Interviewer: What is the target?

Designer: A Thoeris anti-defense 2-like domain-containing protein, or possibly one domain of it. The site spans part of a helix and nearby loops and strands, mixing acidic and hydrophobic side chains.

Interviewer: The target sequence is MRFEDALAALKMGDAVARSGWNGTGMFIVLMPALYLPPFNTQDTARKVNDRTAKWIGKDTPLDCQPYIAMFTAQKQWQPGWVASQADLLADDWVVVPVEA

The starting antibody Fv is VH: EVQLQESGPSLVKPSQTLSLTCSVTGDSITSLGWSWIRKFPGNKLEYMGYIDWSGETFYHPSLKSRISITRDTSKNQHYLQLSSVTTEDTATYYCANNNFTYWGEGTLVTVSA VL: DIVLTQSPATLSVTPGDSVSLSCRASQSVSELFHWYQQKSHESPRLLIKYVSIRLSGIPSRFSGSGSGTDFTLSINSVETEDFGMYFCQQSYNEAATFGGGTKLEIK

Structure prediction before any mutation:
């Protein structure tokens, strides 16, 4: 499929890859926006951790815009995947079955 | 796992506003988009609209003047409001996630005087 | 609106038969096309997404094919648990639409 259709699938929460990545296990996903209360917030596990609080402050929430991330061939997440012009113009995009 | 449960009145009078709640367990409402679908008598399915991860909405054009979808992330719930209902709005209402892998059990809403 | 026309409306078969359900779109929907099952008193269940991708837990006797405007759901050797309604759906545009359904019933 073309990238515009792959982008529609990303927005629906599905993972996509180029077939030309040839079984590397690479795929991209749309990571949704995330809000976490500040590290100093009481009585919730869903808050900024101490590692992040070191950089943003203990009283600062984490307020993340959405981004596209790649799962790399090295089985690591790369936040902030950037499409090349070749990626945007490609027609070999496919939906990848990634189960929770 | 993700589970969805619809709740609200089963009977609504014409001209009133139909209000339904979808409660989500096992996932955060802010991590995915959420949709409302209804099934009419006679087995016709109609996609009503969605609210996405950013809080932006899409409404089917046939309903756009009467529909509102909102959410409360602190309660992990999203809501359907359909104003000015008629007997033609009698249906089973479902909530689902945006890729439709999880559906609620559905709730029958009858619009009758 | 994109109209999805499913045929036949009813399909009566004996367990063990192989069947094909058709869905035709009024315009191309690319590969943004999906199949659902709904049994009596149950919610719809997504079987196949993006034409041919079977969801986890869906038996391999279900398969999907097609492109553009013409799509087929195939059930190889129908089992008694497969009887019920089958719906197609397009997600090509935000005004997503469903087909009218095909009822799969025991002969």
């Amino acid at each position: 499929m073309r990238f515009e259709d792959a982008l529609a699938a990303l927005k629906m929460g599905d993972a996509v890859a180029r077939s030309g990545w040839n079984g590397t296990g690479m795929f991209i996903v749309l990571m949704p926006a995330l809000y976490l209360p500040p590290f100093n917030t009481q009585d919730t596990a869903r808050k900024v951790n101490d590692r992040t609080a070191k950089w943003i402050g203990k009283d600062t929430p984490l307020d993340c815009q959405p981004y596209i991330a790649m799962f790399t061939a090295q089985k690591q997440w790369q936040p902030g995947w950037v499409a090349s012009q070749a990626d945007l113009l490609a027609d070999d995009w496919v939906v990848v079955p990634v189960e929770a | 796992e993700v589970q969805l449960q619809e709740s609200g009145p089963s009977l609504v009078k014409p001209s009133q506003t139909l209000s339904l709640t979808c409660s989500v367990t096992g996932d955060s409402i802010t991590s995915l988009g959420w949709s409302w679908i209804r099934k009419f008598p006679g087995n016709k399915l109609e996609y009503m609209g969605y609210i996405d991860w950013s809080g932006e909405t899409f409404y089917h054009p046939s309903l756009k003047s009467r529909i509102s979808i909102t959410r409360d992330t602190s309660k992990n719930q999203h809501y359907l409001q359909l104003s000015s209902v008629t007997t033609e709005d009698t249906a089973t209402y479902y909530c689902a996630n945006n890729n439709f892998t999880y559906w609620g059990e559905g709730t029958l809403v009858t619009v009758s005087a | 609106d994109i109209v999805l026309t499913q045929s036949p409306a009813t399909l009566s078969v004996t367990p063990g038969d192989s069947v094909s359900l058709s869905c035709r779109a009024s315009q191309s929907v690319s590969e943004l096309f999906h199949w659902y099952q709904q049994k009596s008193h149950e919610s719809p269940r997504l079987l196949i997404k993006y034409v041919s991708i079977r969801l986890s837990g869906i038996p391999s006797r279900f398969s999907g094919s097609g492109s553009g405007t013409d799509f087929t759901l195939s059930i190889n050797s129908v089992e008694t648990e497969d009887f019920g309604m089958y719906f197609c759906q397009q997600s090509y545009n935000e005004a997503a639409t469903f087909g009218g359904g095909t009822k799969l019933e025991i002969k």

How do they meet?

Designer: Numbering is sequential along each chain, with H: for heavy, L: for light and no prefix for the target. H:Trp53 rests on Leu30, Pro32, Ala33 and Pro66, while H:Asn98 and H:Asn99 touch Met12. At Asp5, L:Ser30 hydrogen-bonds and L:Leu32 packs. L:Tyr50 lies against Ala9, Asp14 and Val95 and hydrogen-bonds to Asp14, which also pairs with L:Lys49. L:Ile53 covers Val95. All structures and binding effects here are computed, not measured.

Interviewer: What comes of isoleucine in place of H:Trp53, serine for H:Asn99, arginine for L:Leu32 and tyrosine for L:Ile53?

Designer: They are expected to reduce affinity sharply. No reliable pose emerges, so the new contacts are unknown. Losing tryptophan's broad face against the prolines may contribute.

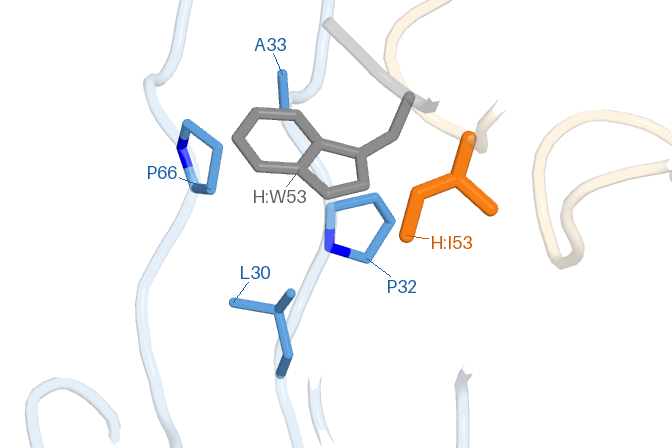
Isoleucine in place of H:Trp53 near Leu30, Pro32, Ala33 and Pro66, with the old side chain gray, the new orange and target residues blue. Dashes in these pictures mark polar contacts in a single prediction; a bond that most other predictions lack is treated as absent in the text.

Interviewer: And glycine in place of H:Ser28, aspartate for L:Ser30, serine for L:Leu32 and phenylalanine for L:Tyr50?

Designer: Again a large expected reduction in affinity, with no trustworthy pose. Aspartate could repel Asp5, and phenylalanine lacks the hydroxyl to bond with Asp14.

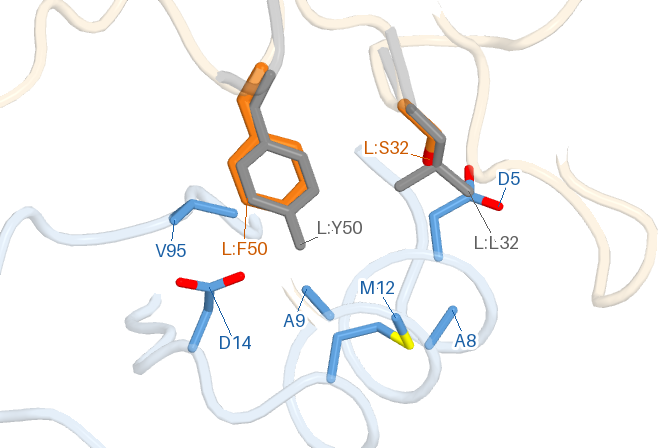
Phenylalanine for L:Tyr50 and serine for L:Leu32, overlaid on the earlier pose near Asp5, Ala9, Asp14 and Val95.

Interviewer: What about lysine in place of H:Thr30, aspartate for H:Ser31, tyrosine for H:Asn99 and histidine for L:Tyr50?

Designer: Expected affinity falls steeply. The first two originally just graze Pro32, whereas the others contact Met12 and Asp14, respectively. With the pose uncertain, contacts cannot explain the loss.

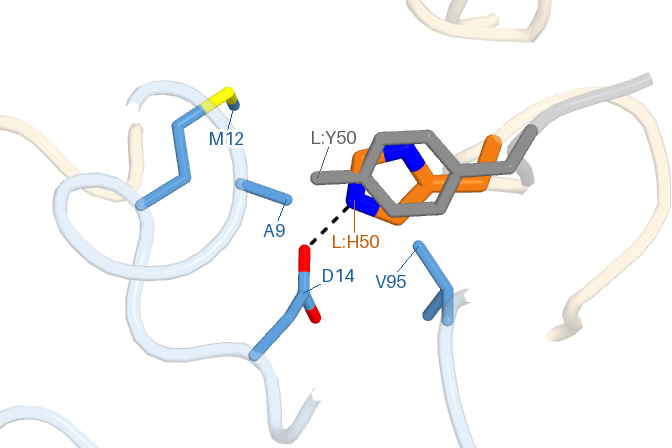
Histidine for L:Tyr50 near Ala9, Met12, Asp14 and Val95.

Interviewer: Asparagine in place of L:Tyr50, with phenylalanine for L:Tyr92?

Designer: That is expected to reduce affinity greatly, and the placement is again unreliable. L:Tyr92 hardly reaches Asp5, so losing the L:Tyr50 ring over Ala9 and Val95 seems the likelier cause.

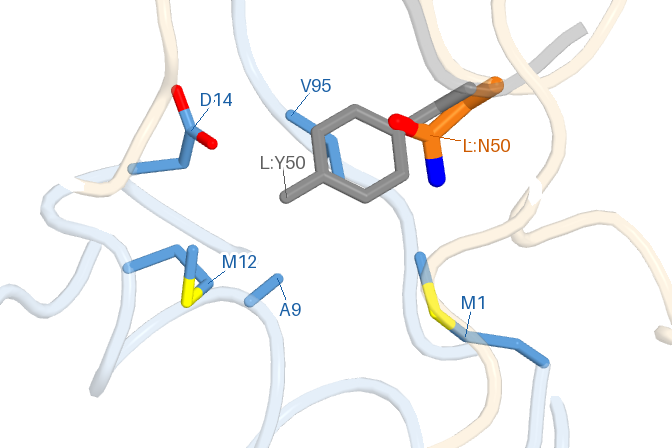
Asparagine for L:Tyr50, overlaid on the earlier pose near Ala9, Asp14 and Val95.

Interviewer: How does lysine in place of L:Tyr92 fare?

Designer: It is expected to enhance affinity, and becomes the working design. A glancing contact turns into a salt bridge with Asp5. As the only mutation, lysine earns the credit, probably by bringing a positive charge within reach of the carboxylate.

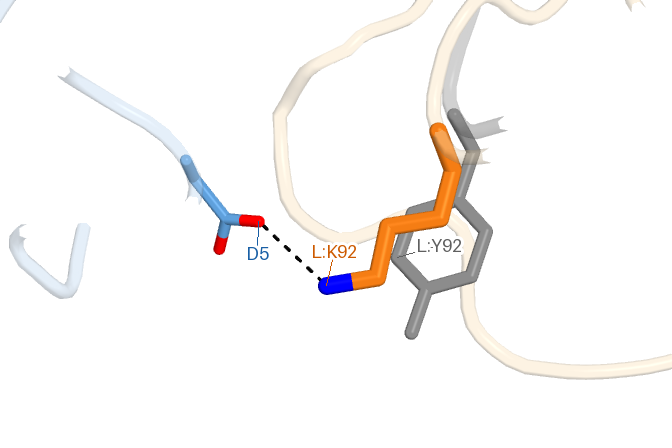
Lysine for L:Tyr92 beside Asp5.

Interviewer: Now arginine in place of H:Thr30, aspartate for H:Asn98, serine for H:Phe100 and histidine for L:Tyr50?

Designer: Expected affinity drops far below the working design's. Arginine reaches Tyr35 and histidine keeps tyrosine's contacts. But aspartate loses the hydrogen bond H:Asn98 makes to the Lys11 backbone, and both it and serine give up packing on Met12. Loosening that region may be the cost.

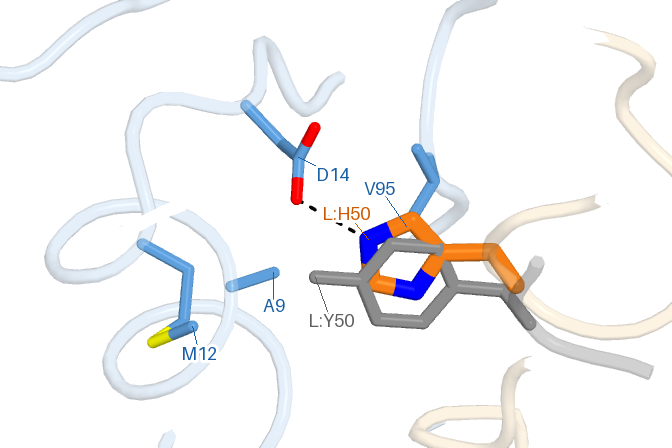
Histidine for L:Tyr50 beside Ala9, Met12, Asp14 and Val95.

Interviewer: Leucine in place of H:Ser31, and tryptophan for L:Tyr50?

Designer: The pair is expected to reduce affinity. Leucine, like serine, only brushes Pro32. Tryptophan keeps the Asp14 bond and adds Ala8 and Met12, so the contacts leave this unexplained. Touching more does not guarantee a better fit.

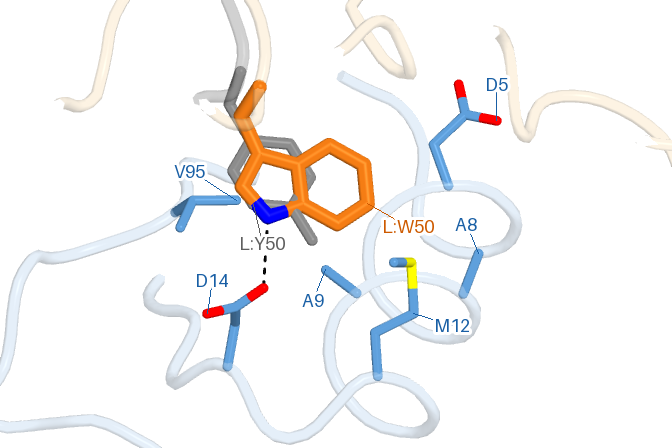
Tryptophan for L:Tyr50 near Ala8, Ala9, Met12, Asp14 and Val95.

Interviewer: What about isoleucine in place of H:Leu32 and glycine for H:Phe100?

Designer: Affinity is expected to stay about level, so the working design stands. Isoleucine skims Gly13 as leucine does. The H:Phe100 packing on Met12 and the H:Asn98 bond to Lys11 disappear, suggesting neither is essential here.

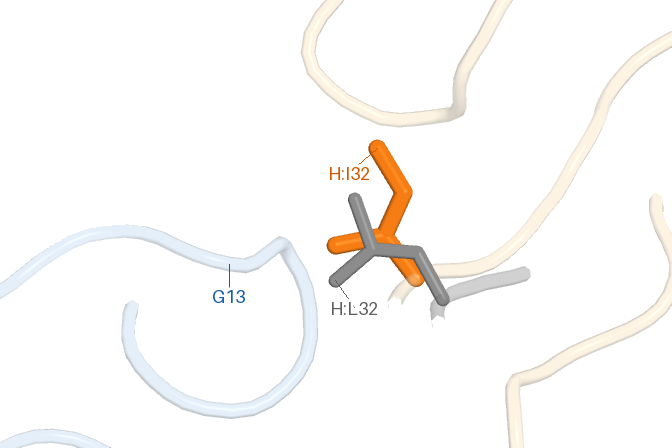
Isoleucine for H:Leu32 near Gly13.

Interviewer: Arginine in place of L:Ser30, with asparagine for L:Lys49?

Designer: A reduction in affinity is expected. Arginine forms salt bridges with Glu4 and Asp5 but approaches the like-charged Arg2, while asparagine gives up the Asp14 bridge. The pose shifts, and H:Asn99 bonds to Asp14, but the H:Asn98 bond to Lys11 and the L:Lys92 bridge are lost. The new charge pairs apparently fail to compensate.

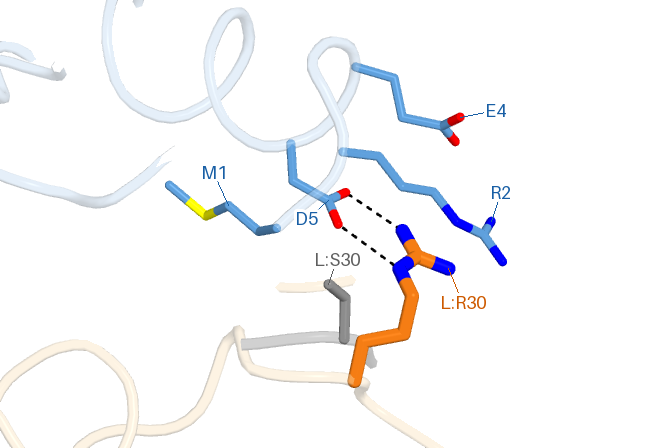
Arginine for L:Ser30 among Arg2, Glu4 and Asp5.

Interviewer: Asparagine in place of H:Leu32, and glutamate for L:Ile53?

Designer: These are expected to reduce affinity substantially. Asparagine loses the faint Gly13 contact, and glutamate scarcely meets Val95 and Pro97. A carboxylate is probably a poor substitute for isoleucine on that hydrophobic surface.

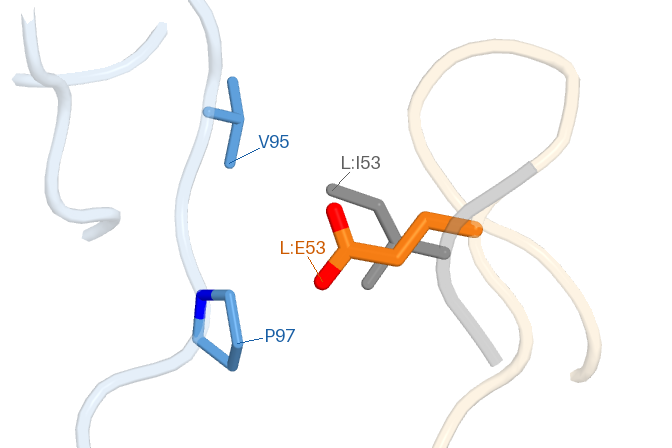
Glutamate for L:Ile53 near Val95 and Pro97.

Interviewer: Phenylalanine in place of H:Gly33, and serine for H:Asn98?

Designer: Together they are expected to enhance affinity, and both join the working design. Phenylalanine lies against Met12, where glycine offers nothing. Serine bonds to the backbone of Met12 instead of Lys11. H:Asn99 gains a backbone-to-backbone bond with Met12, and L:Ser91 packs against it too. Holding both the methionine's side chain and its backbone plausibly explains the gain.

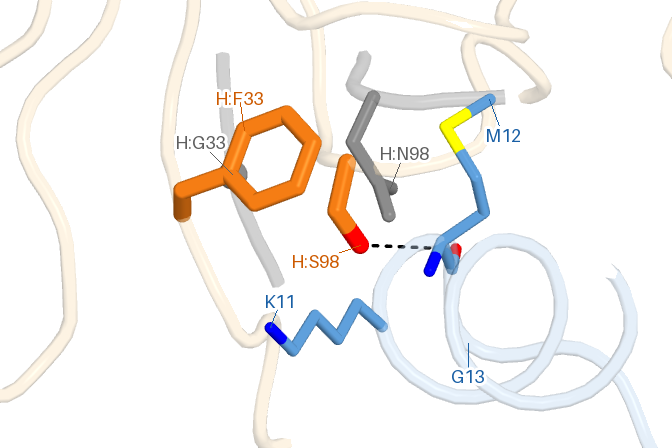
Serine for H:Asn98 and phenylalanine for H:Gly33 near Lys11, Met12 and Gly13.

Interviewer: Leucine in place of L:Ile53?

Designer: Expected affinity is essentially unchanged, and isoleucine stays. Both pack on Val95, which seems to accept either aliphatic shape.

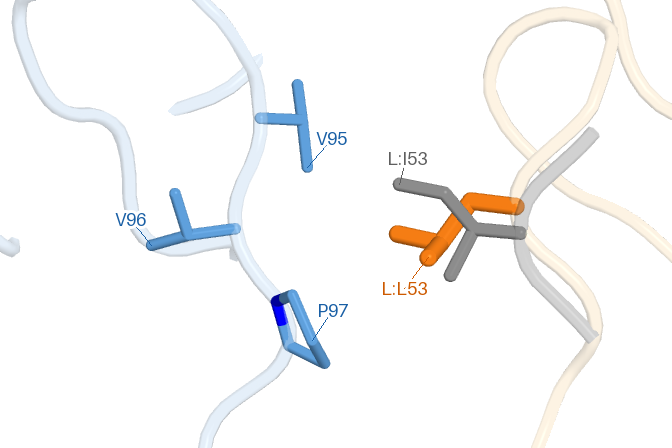
Leucine for L:Ile53 near Val95, Val96 and Pro97.

Interviewer: What about aspartate in place of H:Ser28, threonine for L:Ser30, arginine for L:Leu32 and glutamine for L:Ser56?

Designer: That design is expected to reduce affinity. Aspartate stays clear of the target, threonine preserves the Asp5 bond, and glutamine just reaches Glu99. Arginine bridges to Asp5 but drops leucine's Ala8 contact, while the L:Lys92 bridge and the L:Ser91 packing on Met12 vanish. Arginine may simply displace lysine from their shared partner.

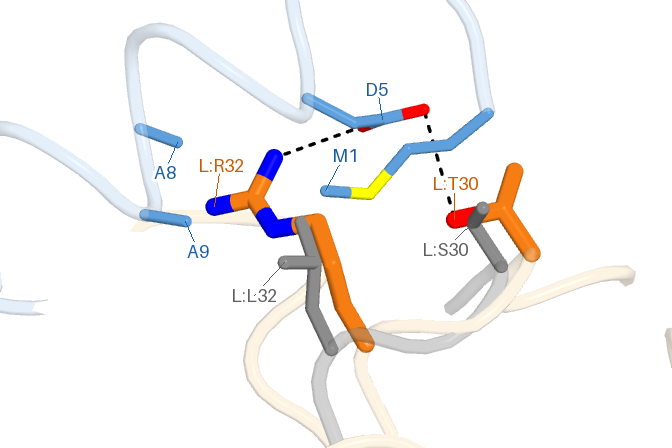
Arginine for L:Leu32 and threonine for L:Ser30 near Asp5, Ala8 and Ala9.

Interviewer: Phenylalanine in place of L:Leu32, with tyrosine for L:Ser56?

Designer: Lower affinity is expected. Phenylalanine covers Asp5 and Ala8 as leucine does, and tyrosine grazes Glu99. L:Ser30 loses its bond to Asp5, perhaps crowded by the ring.

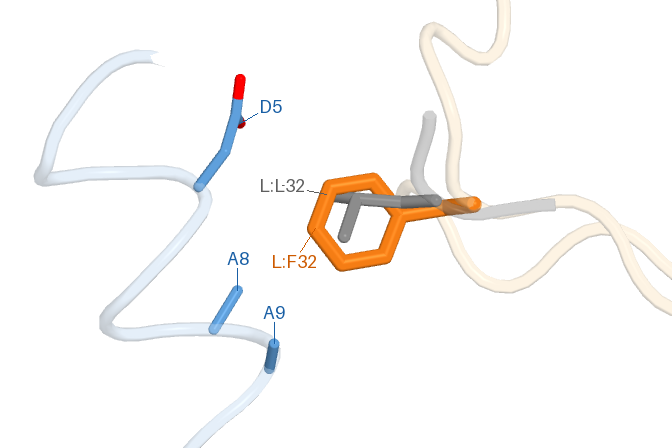
Phenylalanine for L:Leu32 beside Asp5, Ala8 and Ala9.

Interviewer: Methionine in place of H:Ser31?

Designer: It is expected to leave affinity much the same, and serine stays. Either side chain only skims Pro32, so the extra length appears to add little.

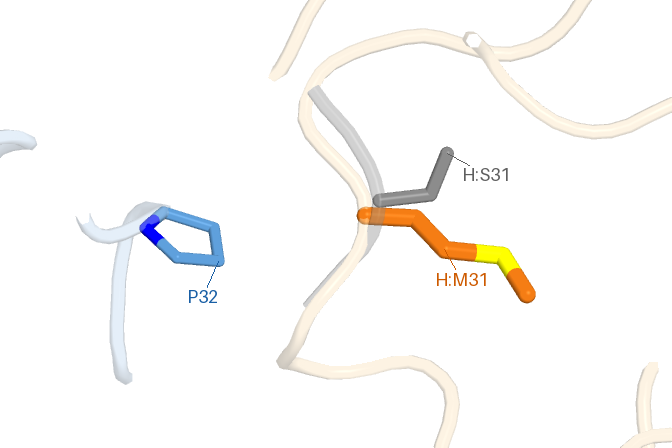
Methionine for H:Ser31 near Pro32.

Interviewer: And valine in place of H:Ile29, serine for L:Lys49, threonine for L:Ser91 and phenylalanine for L:Ala96?

Designer: This combination is expected to enhance affinity, and is carried forward. Phenylalanine newly packs on Met12, and threonine maintains serine's contact there. Position H:29 stays off the target, and the L:Lys49 salt bridge with Asp14 goes. Fuller enclosure of Met12 may outweigh that loss, though no mutation is isolated.

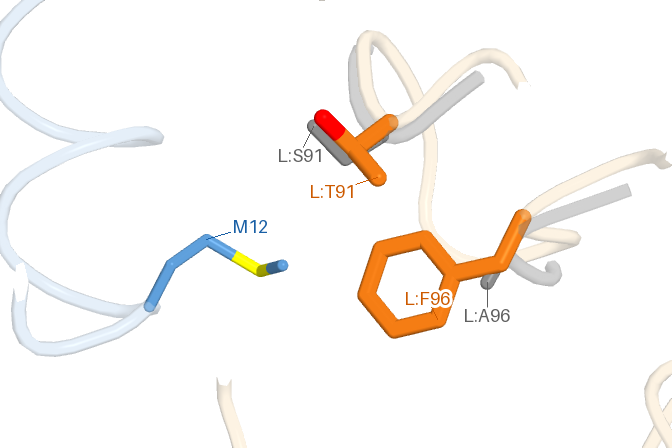
Threonine for L:Ser91 and phenylalanine for L:Ala96 around Met12.

Interviewer: Which design is best overall?

Designer: That one, with a confidently modelled interface and far higher expected affinity than the start. It carries H:Val29, H:Phe33, H:Ser98, L:Ser49, L:Thr91, L:Lys92 and L:Phe96.

Its sequence is VH: EVQLQESGPSLVKPSQTLSLTCSVTGDSVTSLFWSWIRKFPGNKLEYMGYIDWSGETFYHPSLKSRISITRDTSKNQHYLQLSSVTTEDTATYYCANSNFTYWGEGTLVTVSA VL: DIVLTQSPATLSVTPGDSVSLSCRASQSVSELFHWYQQKSHESPRLLISYVSIRLSGIPSRFSGSGSGTDFTLSINSVETEDFGMYFCQQTKNEAFTFGGGTKLEIK

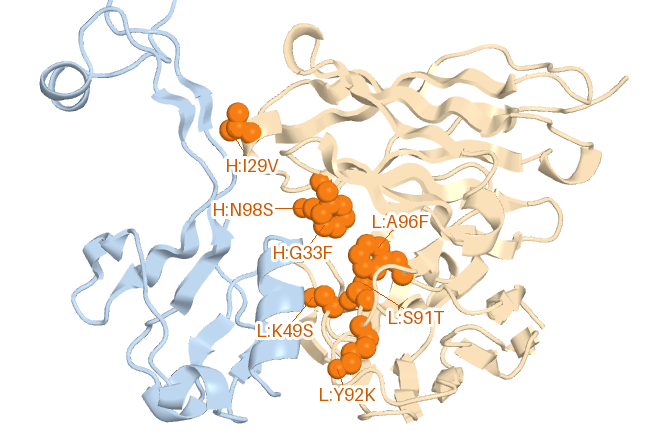
The final complex, with the target pale blue, the binder pale orange and side chains that differ from the start as orange spheres.

Interviewer: So what does this target want from a binder?

Designer: The predictions favor enclosing Met12 with aromatic rings, here H:Phe33, H:Phe100 and L:Phe96, alongside L:Thr91, while H:Ser98 and H:Asn99 bond to its backbone. At Asp5 they favor lysine at L:92, a small hydroxyl side chain at L:30 and leucine at L:32. Asp14 takes hydrogen bonds from L:Tyr50 and H:Asn99, and its salt bridge appears dispensable. The hydrophobic patches suit an aliphatic L:53 on Val95, H:Trp53 on Ala33 and Pro66, and H:Leu32 on Leu30 and Pro32.

They disfavor extra arginines or bulk around Asp5, a charge against Val95, and replacing L:Tyr50, although each of those warnings rests on designs with several mutations.